# Nanobody substitutions at the helical surface of a hemerythrin domain protein

Target, a hemerythrin HHE cation binding domain protein from Chrysiogenaceae: MALIQELIHDHKELFCLLDEVRQLGVGNETGRQKLMGAKKALLAHLEKEDRHLYPKLEQASRQDPRLGKIYSSFASEMDEISRFAVAFFEHPWEEKNRLDFARDFGKLYATLRQRISREESILYREFEKLST

Starting nanobody: QVQLQESGGGLVQAGGSLRLSCAASERISVFIGMGWFRQAPGREREFLAQIRLDVPSTYYAESVKDRTTISRDNAKNTVYLEMNNLNADDTGIYFCAAKEGFGGRRAEFYRYWGQGTQVTVSS

Predicted complex (target, then binder):
């Protein structure tokens, strides 16, 4: 399976897990276990990008200022988003803080969806151009 | 608030080895990754190695991967760099650095830096 196809598949699996977490909530062990599964899926996906996607884009950007602007913007944004996501998943969510969970989960969900849309429509397409 | 302190630098004979330590003031599990850079006189800071702290994953610069090992000891909040078969080109200041997010291995994405430790390789 080509890298980009894998990455898009990862996005779909992540949101399936996140949708299950939203339905289950964190007031029960099943929901908290599913949340940990979503964390693992996100981190594995981000590691795949850091290992296989960003190094090639960075190398190509050295000779292409247009790509350089795109790469730098997406990289800086991912640094910010991933720090927020890690902090969110590390929080000890329980029934007593379910309202705060719902608020922060909603922010994370919306942020990731917007980021993923831009990755698939812009960043991944630029990467595929390098494979020719 | 996060502080990194390198140790283990000094004078080393050509063909020898170095082992550097980087102690962190907080649990290293709060970082997504820690890495080592070096800066030779008159040159730009160069990435050497990175270790992920949440998964068992390491990454090495191609130029040093055959003689370099990065490792960690979470109980001591310490990351290590071992490099063998040193030569004069390995002389420089070695920096430990840490990042909390993803987005690549460029120096600007490492938010925390140690002061550096000098390594000098003599013939």
């Amino acid at each position: 399976m080509a890298l980009i196809q894998e990455l898009i598949h990862d996005h779909k699996e992540l949101f399936c897990l996140l949708d299950e977490v939203r339905q289950l909530g964190v007031g029960n062990e099943t929901g908290r276990q599913k949340l940990m599964g979503a964390k693992k899926a996100l981190l594995a996906h981000l590691e795949k990008e850091d290992r296989h996607l960003y190094p090639k884009l960075e190398q190509a950007s050295r000779q292409d200022p247009r790509l350089g602007k795109i790469y730098s913007s997406f990289a800086s944004e991912m640094d910010e988003i991933s720090r927020f996501a890690v902090a969110f998943f590390e929080h000890p969510w329980e029934e007593k803080n379910r309202l705060d969970f719902a608020r922060d989960f909603g922010k994370l969900y919306a942020t990731l969806r917007q980021r993923i849309s831009r990755e698939e429509s812009i960043l991944y397409r630029e990467f595929e151009k390098l494979s020719t | 608030q996060v502080q990194l302190q390198e140790s283990g630098g000094g004078l080393v004979q050509a063909g020898g080895s170095l082992r550097l330590s980087c102690a962190a003031s907080e649990r290293i599990s709060v970082f997504i990754g820690m890495g080592w850079f070096r800066q030779a006189p008159g040159r730009e800071r160069e990435f050497l190695a990175q270790i992920r702290l949440d998964v068992p994953s390491t990454y090495y610069a191609e130029s040093v991967k055959d003689r370099t090992t990065i490792s960690r000891d979470n109980a001591k909040n310490t990351v290590y760099l071992e490099m063998n078969n040193l030569n004069a080109d390995d002389t420089g200041i070695y920096f430990c650095a840490a990042k909390e997010g993803f987005g690549g291995r460029r120096a600007e994405f490492y938010r925390y830096w140690g002061q550096g430790t000098q390594v000098t390789v003599s013939s």

The site was a largely helical target surface where Leu43, Leu46 and Val86 lay among charged residues, including Glu47, Asp50, Arg51, Asp79 and Arg83. The nanobody engaged it mainly through CDR2 and CDR3. Residues are numbered sequentially along each chain, not by an antibody scheme. All structures and effects on binding came from computational prediction rather than experiment.

## CDR3 and the CDR2 edge

Round 1 put histidine in place of Thr58 (CDR2), tyrosine in place of Phe102 and serine in place of Arg105 (both CDR3). Thr58's backbone had hydrogen-bonded to target Arg51, Phe102 had rested against target Leu43, Leu46, Asp50 and Ser82, and Arg105 had hydrogen-bonded to that aspartate's backbone. The combination was a predicted loss for binding. It could not be docked reliably, and no single substitution could be blamed.

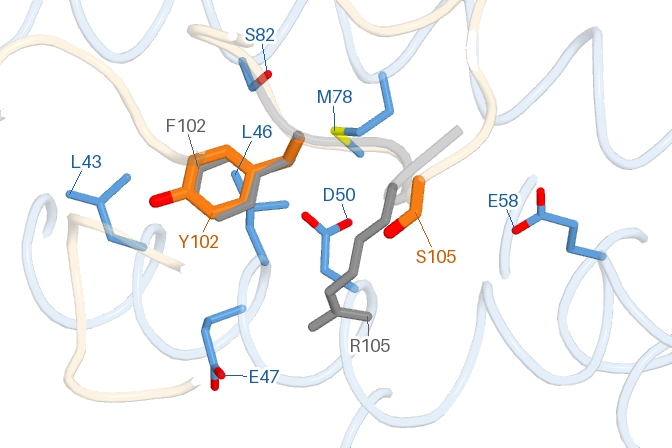
Tyrosine in place of Phe102 and serine in place of Arg105, with old side chains gray, new ones orange and target residues, including Leu43, Leu46 and Asp50, blue. The close-ups each come from a single predicted structure, whose polar contacts are dashed; only those that persist from model to model count as bonds in the text.

Round 2 tried valine in place of CDR3's Arg106, which lay against target Glu58 and Tyr71. Predicted binding worsened sharply. No dependable arrangement emerged, but valine may have lacked the reach and charge that suited Glu58.

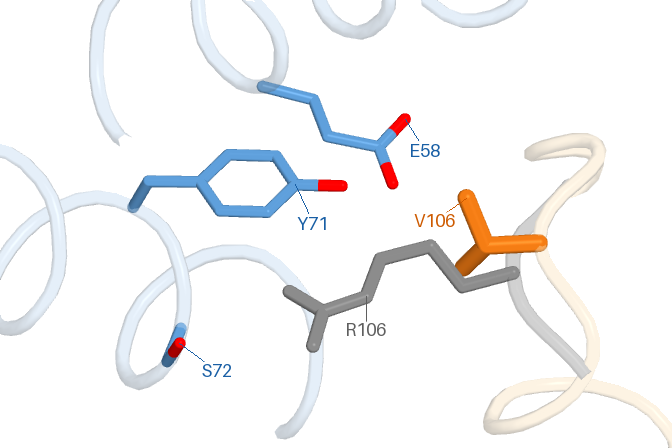
Valine in place of Arg106, overlaid on the earlier pose beside target Glu58 and Tyr71.

In round 3, the binder received aspartate in place of Gly101, a CDR3 residue that grazed target Asp79, Ser82 and Arg83. Its computed affinity fell steeply. The geometry was uncertain, though repulsion from Asp79 or lost loop flexibility were plausible causes.

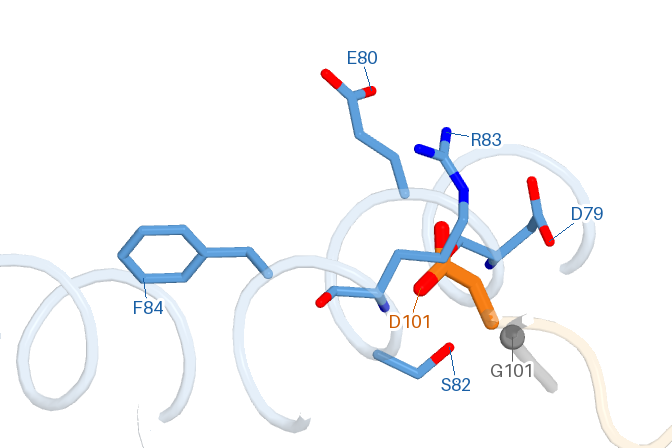
Aspartate in place of Gly101, overlaid on the earlier pose near target Asp79, Ser82 and Arg83.

Round 4 evaluated isoleucine in place of Arg105, proline in place of Arg106 and asparagine in place of Arg111. These CDR3 arginines had respectively bonded to target Asp50, leaned on target Glu58 and Tyr71, and approached the like-charged target Arg83. The result was a looser predicted binder than the baseline, with no trustworthy placement. Removing positive charge may have suited the acidic patches poorly.

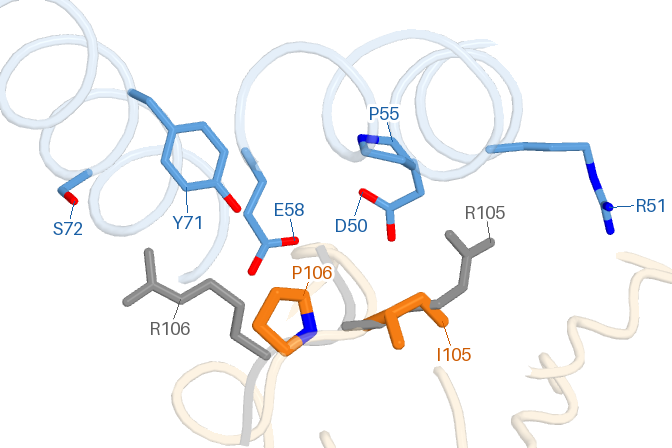
Isoleucine in place of Arg105 and proline in place of Arg106, overlaid on the earlier pose near target Asp50, Glu58 and Tyr71.

Round 5 isolated proline in place of Arg106, the neighbor of target Glu58 and Tyr71. Versus the baseline, this variant was predicted to be the weaker binder. Its placement was unresolved, but proline, like valine, presumably could not reproduce arginine's contacts.

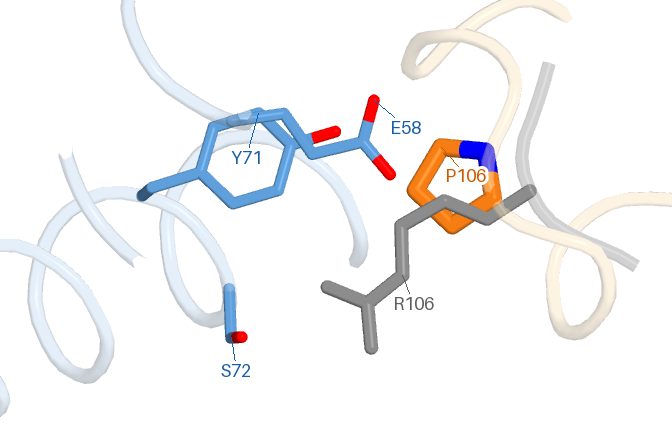
Proline in place of Arg106, with target Glu58, Tyr71 and Ser72.

Round 6 put histidine in place of CDR3's Gly104, whose backbone hydrogen-bonded to target Asp50. This was a heavy predicted loss. No convincing complex emerged; the rigid, polar ring may have fitted poorly there. The starting design remained the baseline.

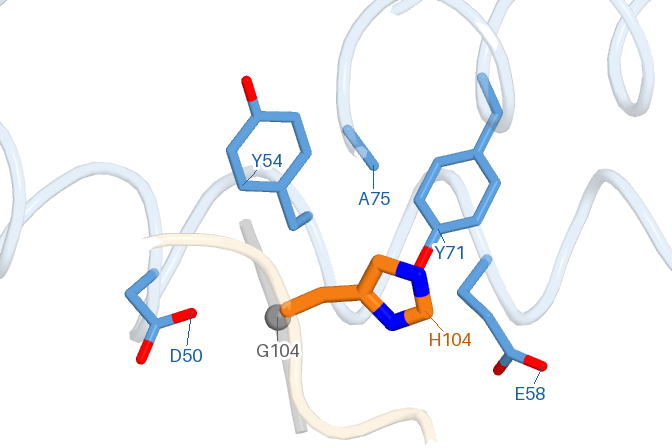
Histidine in place of Gly104, with target Asp50, Tyr54 and Tyr71.

## Around target Glu47 and Asp50

Round 7 introduced tyrosine in place of Arg52, a CDR2 residue salt-bridged to target Glu47. Predicted binding improved, and the variant became the baseline. Tyr52 lay against target Glu47 and Asp50 and hydrogen-bonded to the latter. Binder Val55 and Ser57 also settled onto Glu47, and binder Tyr59 onto target Pro55, while Arg106 left target Glu58. Broader CDR2 packing apparently outweighed the lost salt bridge.

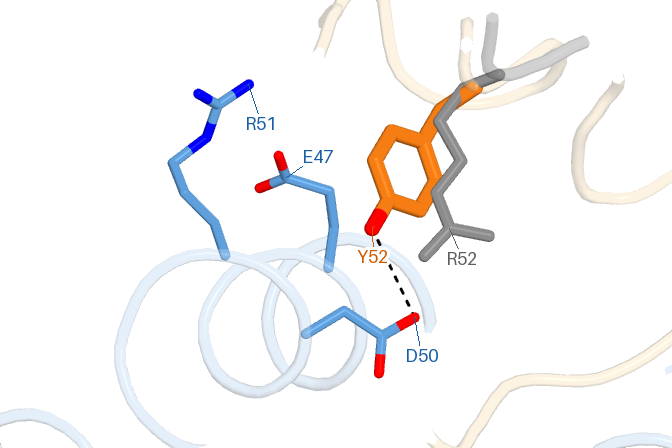
Tyrosine in place of Arg52, with target Glu47, Asp50 and Arg51.

Round 8 modified the binder with leucine in place of Gly104, a backbone partner of target Asp50. Computed affinity held roughly steady, and glycine was retained. Leucine reached target Tyr54, Tyr71 and Ala75, and binder Arg105 replaced Lys99 in a salt bridge to Asp50. Some CDR2 packing disappeared, so gains and losses probably cancelled.

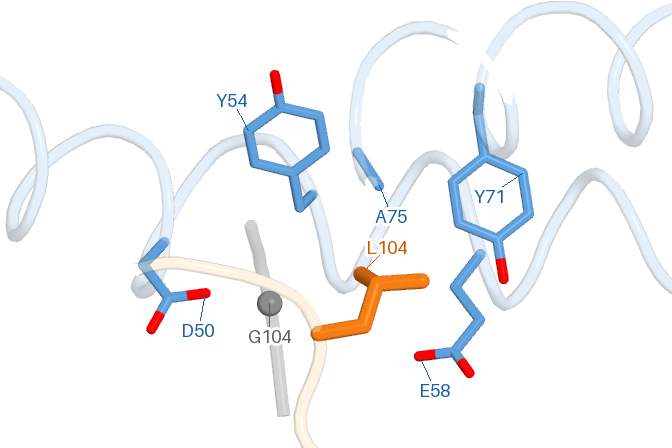
Leucine in place of Gly104, with target Tyr54, Tyr71 and Ala75.

## The patch at target Leu43 and Leu46

Round 9 evaluated tryptophan in place of Ile32 (CDR1), tryptophan in place of Phe102 and histidine in place of Phe109 (CDR3). On the target, the originals had respectively covered Val86, the leucine patch, and Ala75, Ser76 and Asp79. The result was a far looser predicted binder. Trp32 took over the leucines, Trp102 shifted to target Tyr54 and Met78, and His109 met target Tyr71. The added bulk may have displaced CDR3, which lost its backbone bond to Asp79.

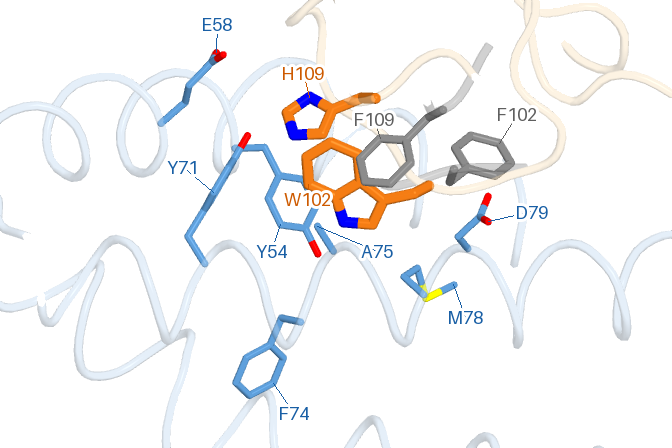
Tryptophan in place of Phe102 and histidine in place of Phe109, with target Tyr54, Tyr71 and Met78.

Round 10 tried glutamate in place of Phe102, which covered the leucines while its backbone bonded to target Asp79 and Ser82. Versus the baseline, the variant was expected to bind much more weakly. It found no reliable position, plausibly because burying a charge beside leucines and acidic residues is costly.

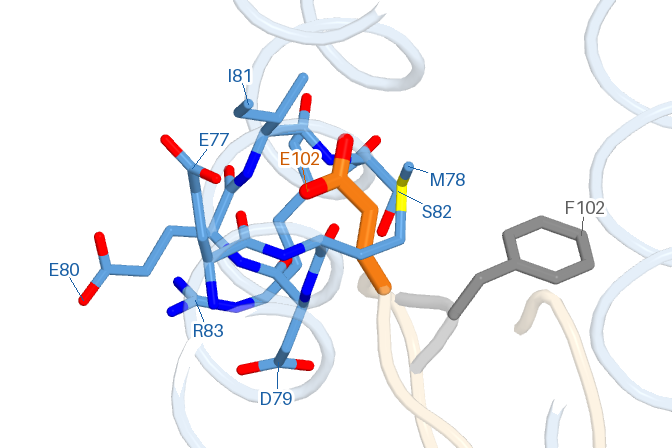
Glutamate in place of Phe102, overlaid on the earlier pose near target Met78, Asp79 and Ser82.

Round 11 tested tyrosine in place of Phe102 alone, at the same patch. It was a large predicted loss, with uncertain geometry. Since tyrosine adds only a hydroxyl, the patch seemingly lacked room or a partner for that group.

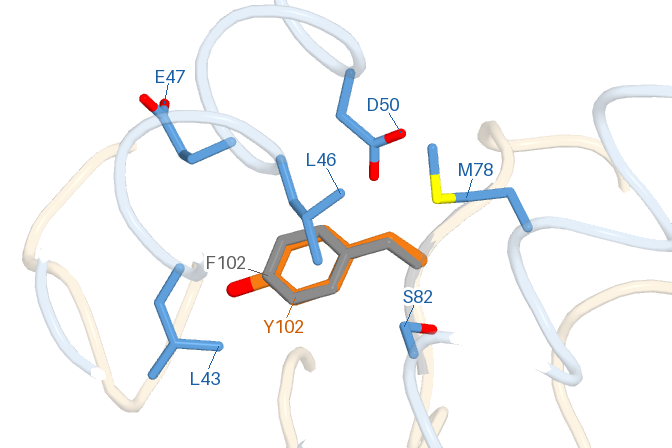
Tyrosine in place of Phe102, with target Leu43, Leu46 and Ser82.

## The flanks of the site

Round 12 put phenylalanine in place of Arg105, which hydrogen-bonded to the backbone of target Asp50. Predicted binding improved greatly, and the substitution joined the baseline. The ring rested on target Asp50 and Pro55, suggesting that nonpolar contact there was worth more than a flexible arginine's hydrogen bond.

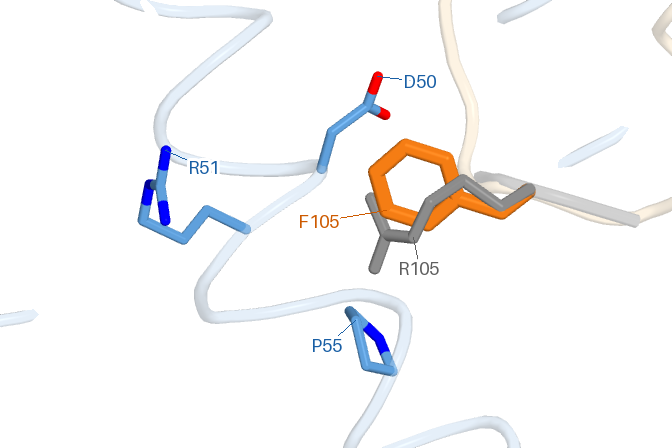
Phenylalanine in place of Arg105, with target Asp50, Arg51 and Pro55.

In round 13, the binder received serine in place of Val55, asparagine in place of Ser57 and asparagine in place of CDR3's Glu100. On the target, Val55 had touched Leu43 and Glu47, Ser57 had hydrogen-bonded to Glu47 and Arg51, and Glu100 had lain against Arg83. Computed affinity rose, and all three were carried forward. Ser55 and Asn57 both hydrogen-bonded to Glu47, Asn57 leaned on Arg51, and Asn100 only skimmed the target. Binder Asp54 also no longer sat near target Glu90. Better polar matching may have helped, although no substitution was isolated.

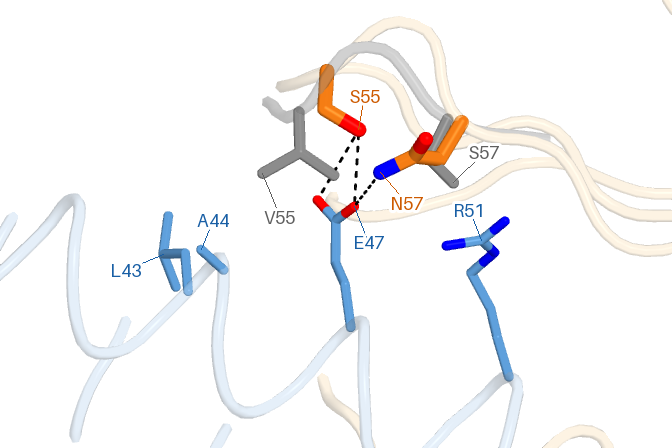
Serine in place of Val55 and asparagine in place of Ser57, with target Glu47 and Arg51.

Round 14 evaluated histidine in place of Ser55, serine in place of Gly104 and alanine in place of Phe105. The originals had respectively bonded to target Glu47, bonded to target Asp50, and covered target Asp50 and Pro55. The result was a much looser predicted binder. His55 touched Glu47 without a hydrogen bond, Ser104 bonded to target Tyr71 instead, and Ala105 made no lasting contact. CDR2 also lost contacts with target Arg51, so several losses probably combined.

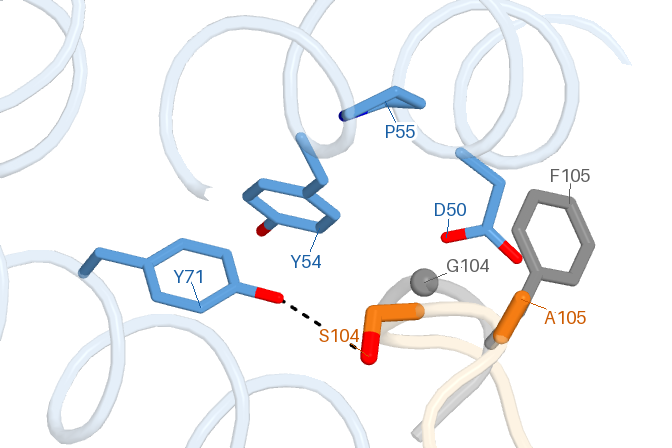
Serine in place of Gly104 and alanine in place of Phe105, with target Asp50, Pro55 and Tyr71.

Round 15 tried tryptophan in place of Arg111, then salt-bridged to target Asp79 but close to target Arg83. Versus the baseline, it was predicted to bind about equally well and was not adopted. The indole lay against Arg83, seemingly trading both an attraction and a repulsion for packing.

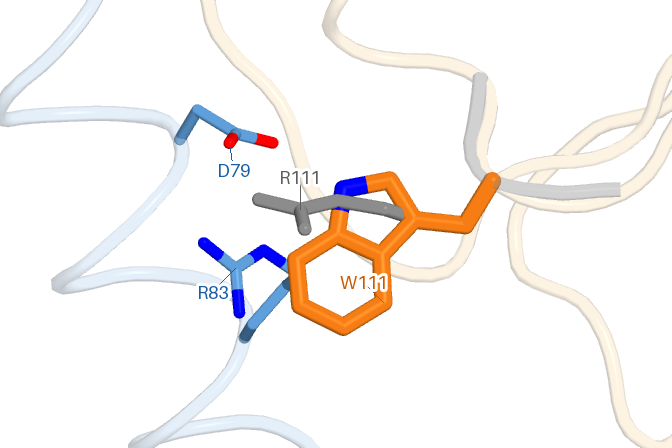
Tryptophan in place of Arg111, with target Asp79 and Arg83.

## Across CDR2 and CDR3

Round 16 combined leucine in place of Tyr52, glutamine in place of Asn57 and serine in place of Gly104. Tyr52 and Gly104 had hydrogen-bonded to target Asp50, and Asn57 to target Glu47. The set was a major predicted loss. Without a credible complex, disruption of this polar network remained only a possible explanation.

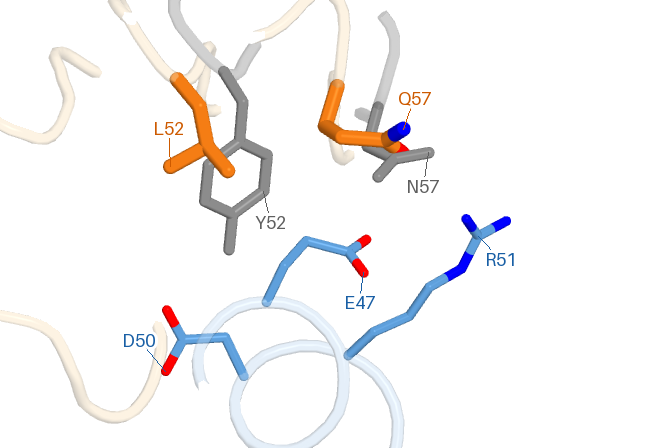
Leucine in place of Tyr52 and glutamine in place of Asn57, with target Glu47, Asp50 and Arg51.

Round 17 put arginine in place of Asn57, glycine in place of Phe102 and valine in place of Arg106. On the target, Asn57 had engaged Glu47 and Arg51, Phe102 had covered the leucine patch, and Arg106 by then only brushed Tyr71 and Ser72. Predicted binding worsened severely. Arg57 formed a salt bridge with Glu47 but neared the like-charged Arg51, Gly102 made scant contact, and Val106 met target Glu58. Losing the ring probably contributed, though the substitutions were not separated.

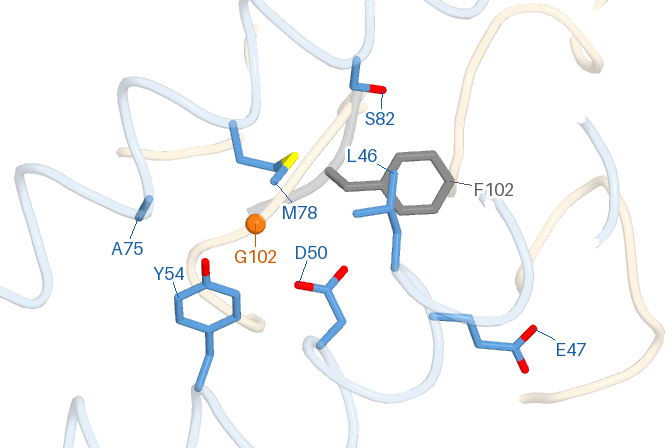
Glycine in place of Phe102, with target Leu46, Asp50 and Ser82.

## The interface as a whole

The best design, from round 13, carried Tyr52, Ser55, Asn57, Asn100 and Phe105. Its interface was confidently modelled, and it was predicted to bind far better than the starting nanobody.

Final nanobody: QVQLQESGGGLVQAGGSLRLSCAASERISVFIGMGWFRQAPGREREFLAQIYLDSPNTYYAESVKDRTTISRDNAKNTVYLEMNNLNADDTGIYFCAAKNGFGGFRAEFYRYWGQGTQVTVSS

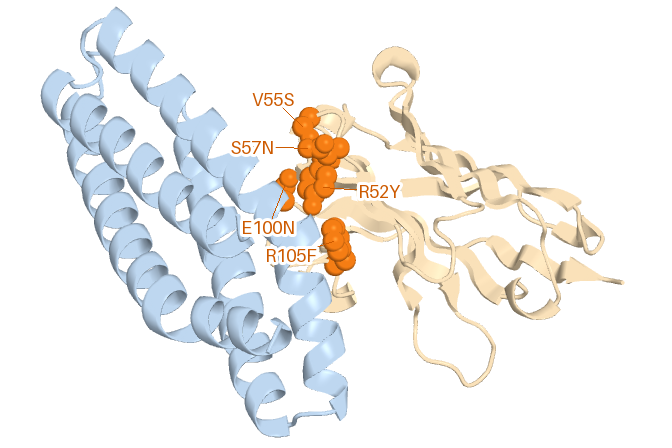
The final complex, with the target pale blue, the binder pale orange and the substituted side chains as orange spheres.

The predictions favored phenylalanine at binder position 102, covering target Leu43 and Leu46, and another at 105, against target Pro55. Around target Asp50, they favored tyrosine at binder position 52, accompanied by Lys99 and the backbones of Gly103 and Gly104. Small, neutral hydrogen-bond donors at binder positions 55 and 57 appeared to suit target Glu47, though they were supported only as a set with Asn100. Binder Ile32 and Phe109 supplied further nonpolar contact.

The predictions disfavored every replacement tried for binder Phe102, even tyrosine, as well as aspartate at 101, histidine at 104, and valine or proline at 106. Leucine at 104 and tryptophan at 111 were tolerated, but their new contacts displaced existing ones and brought no predicted gain.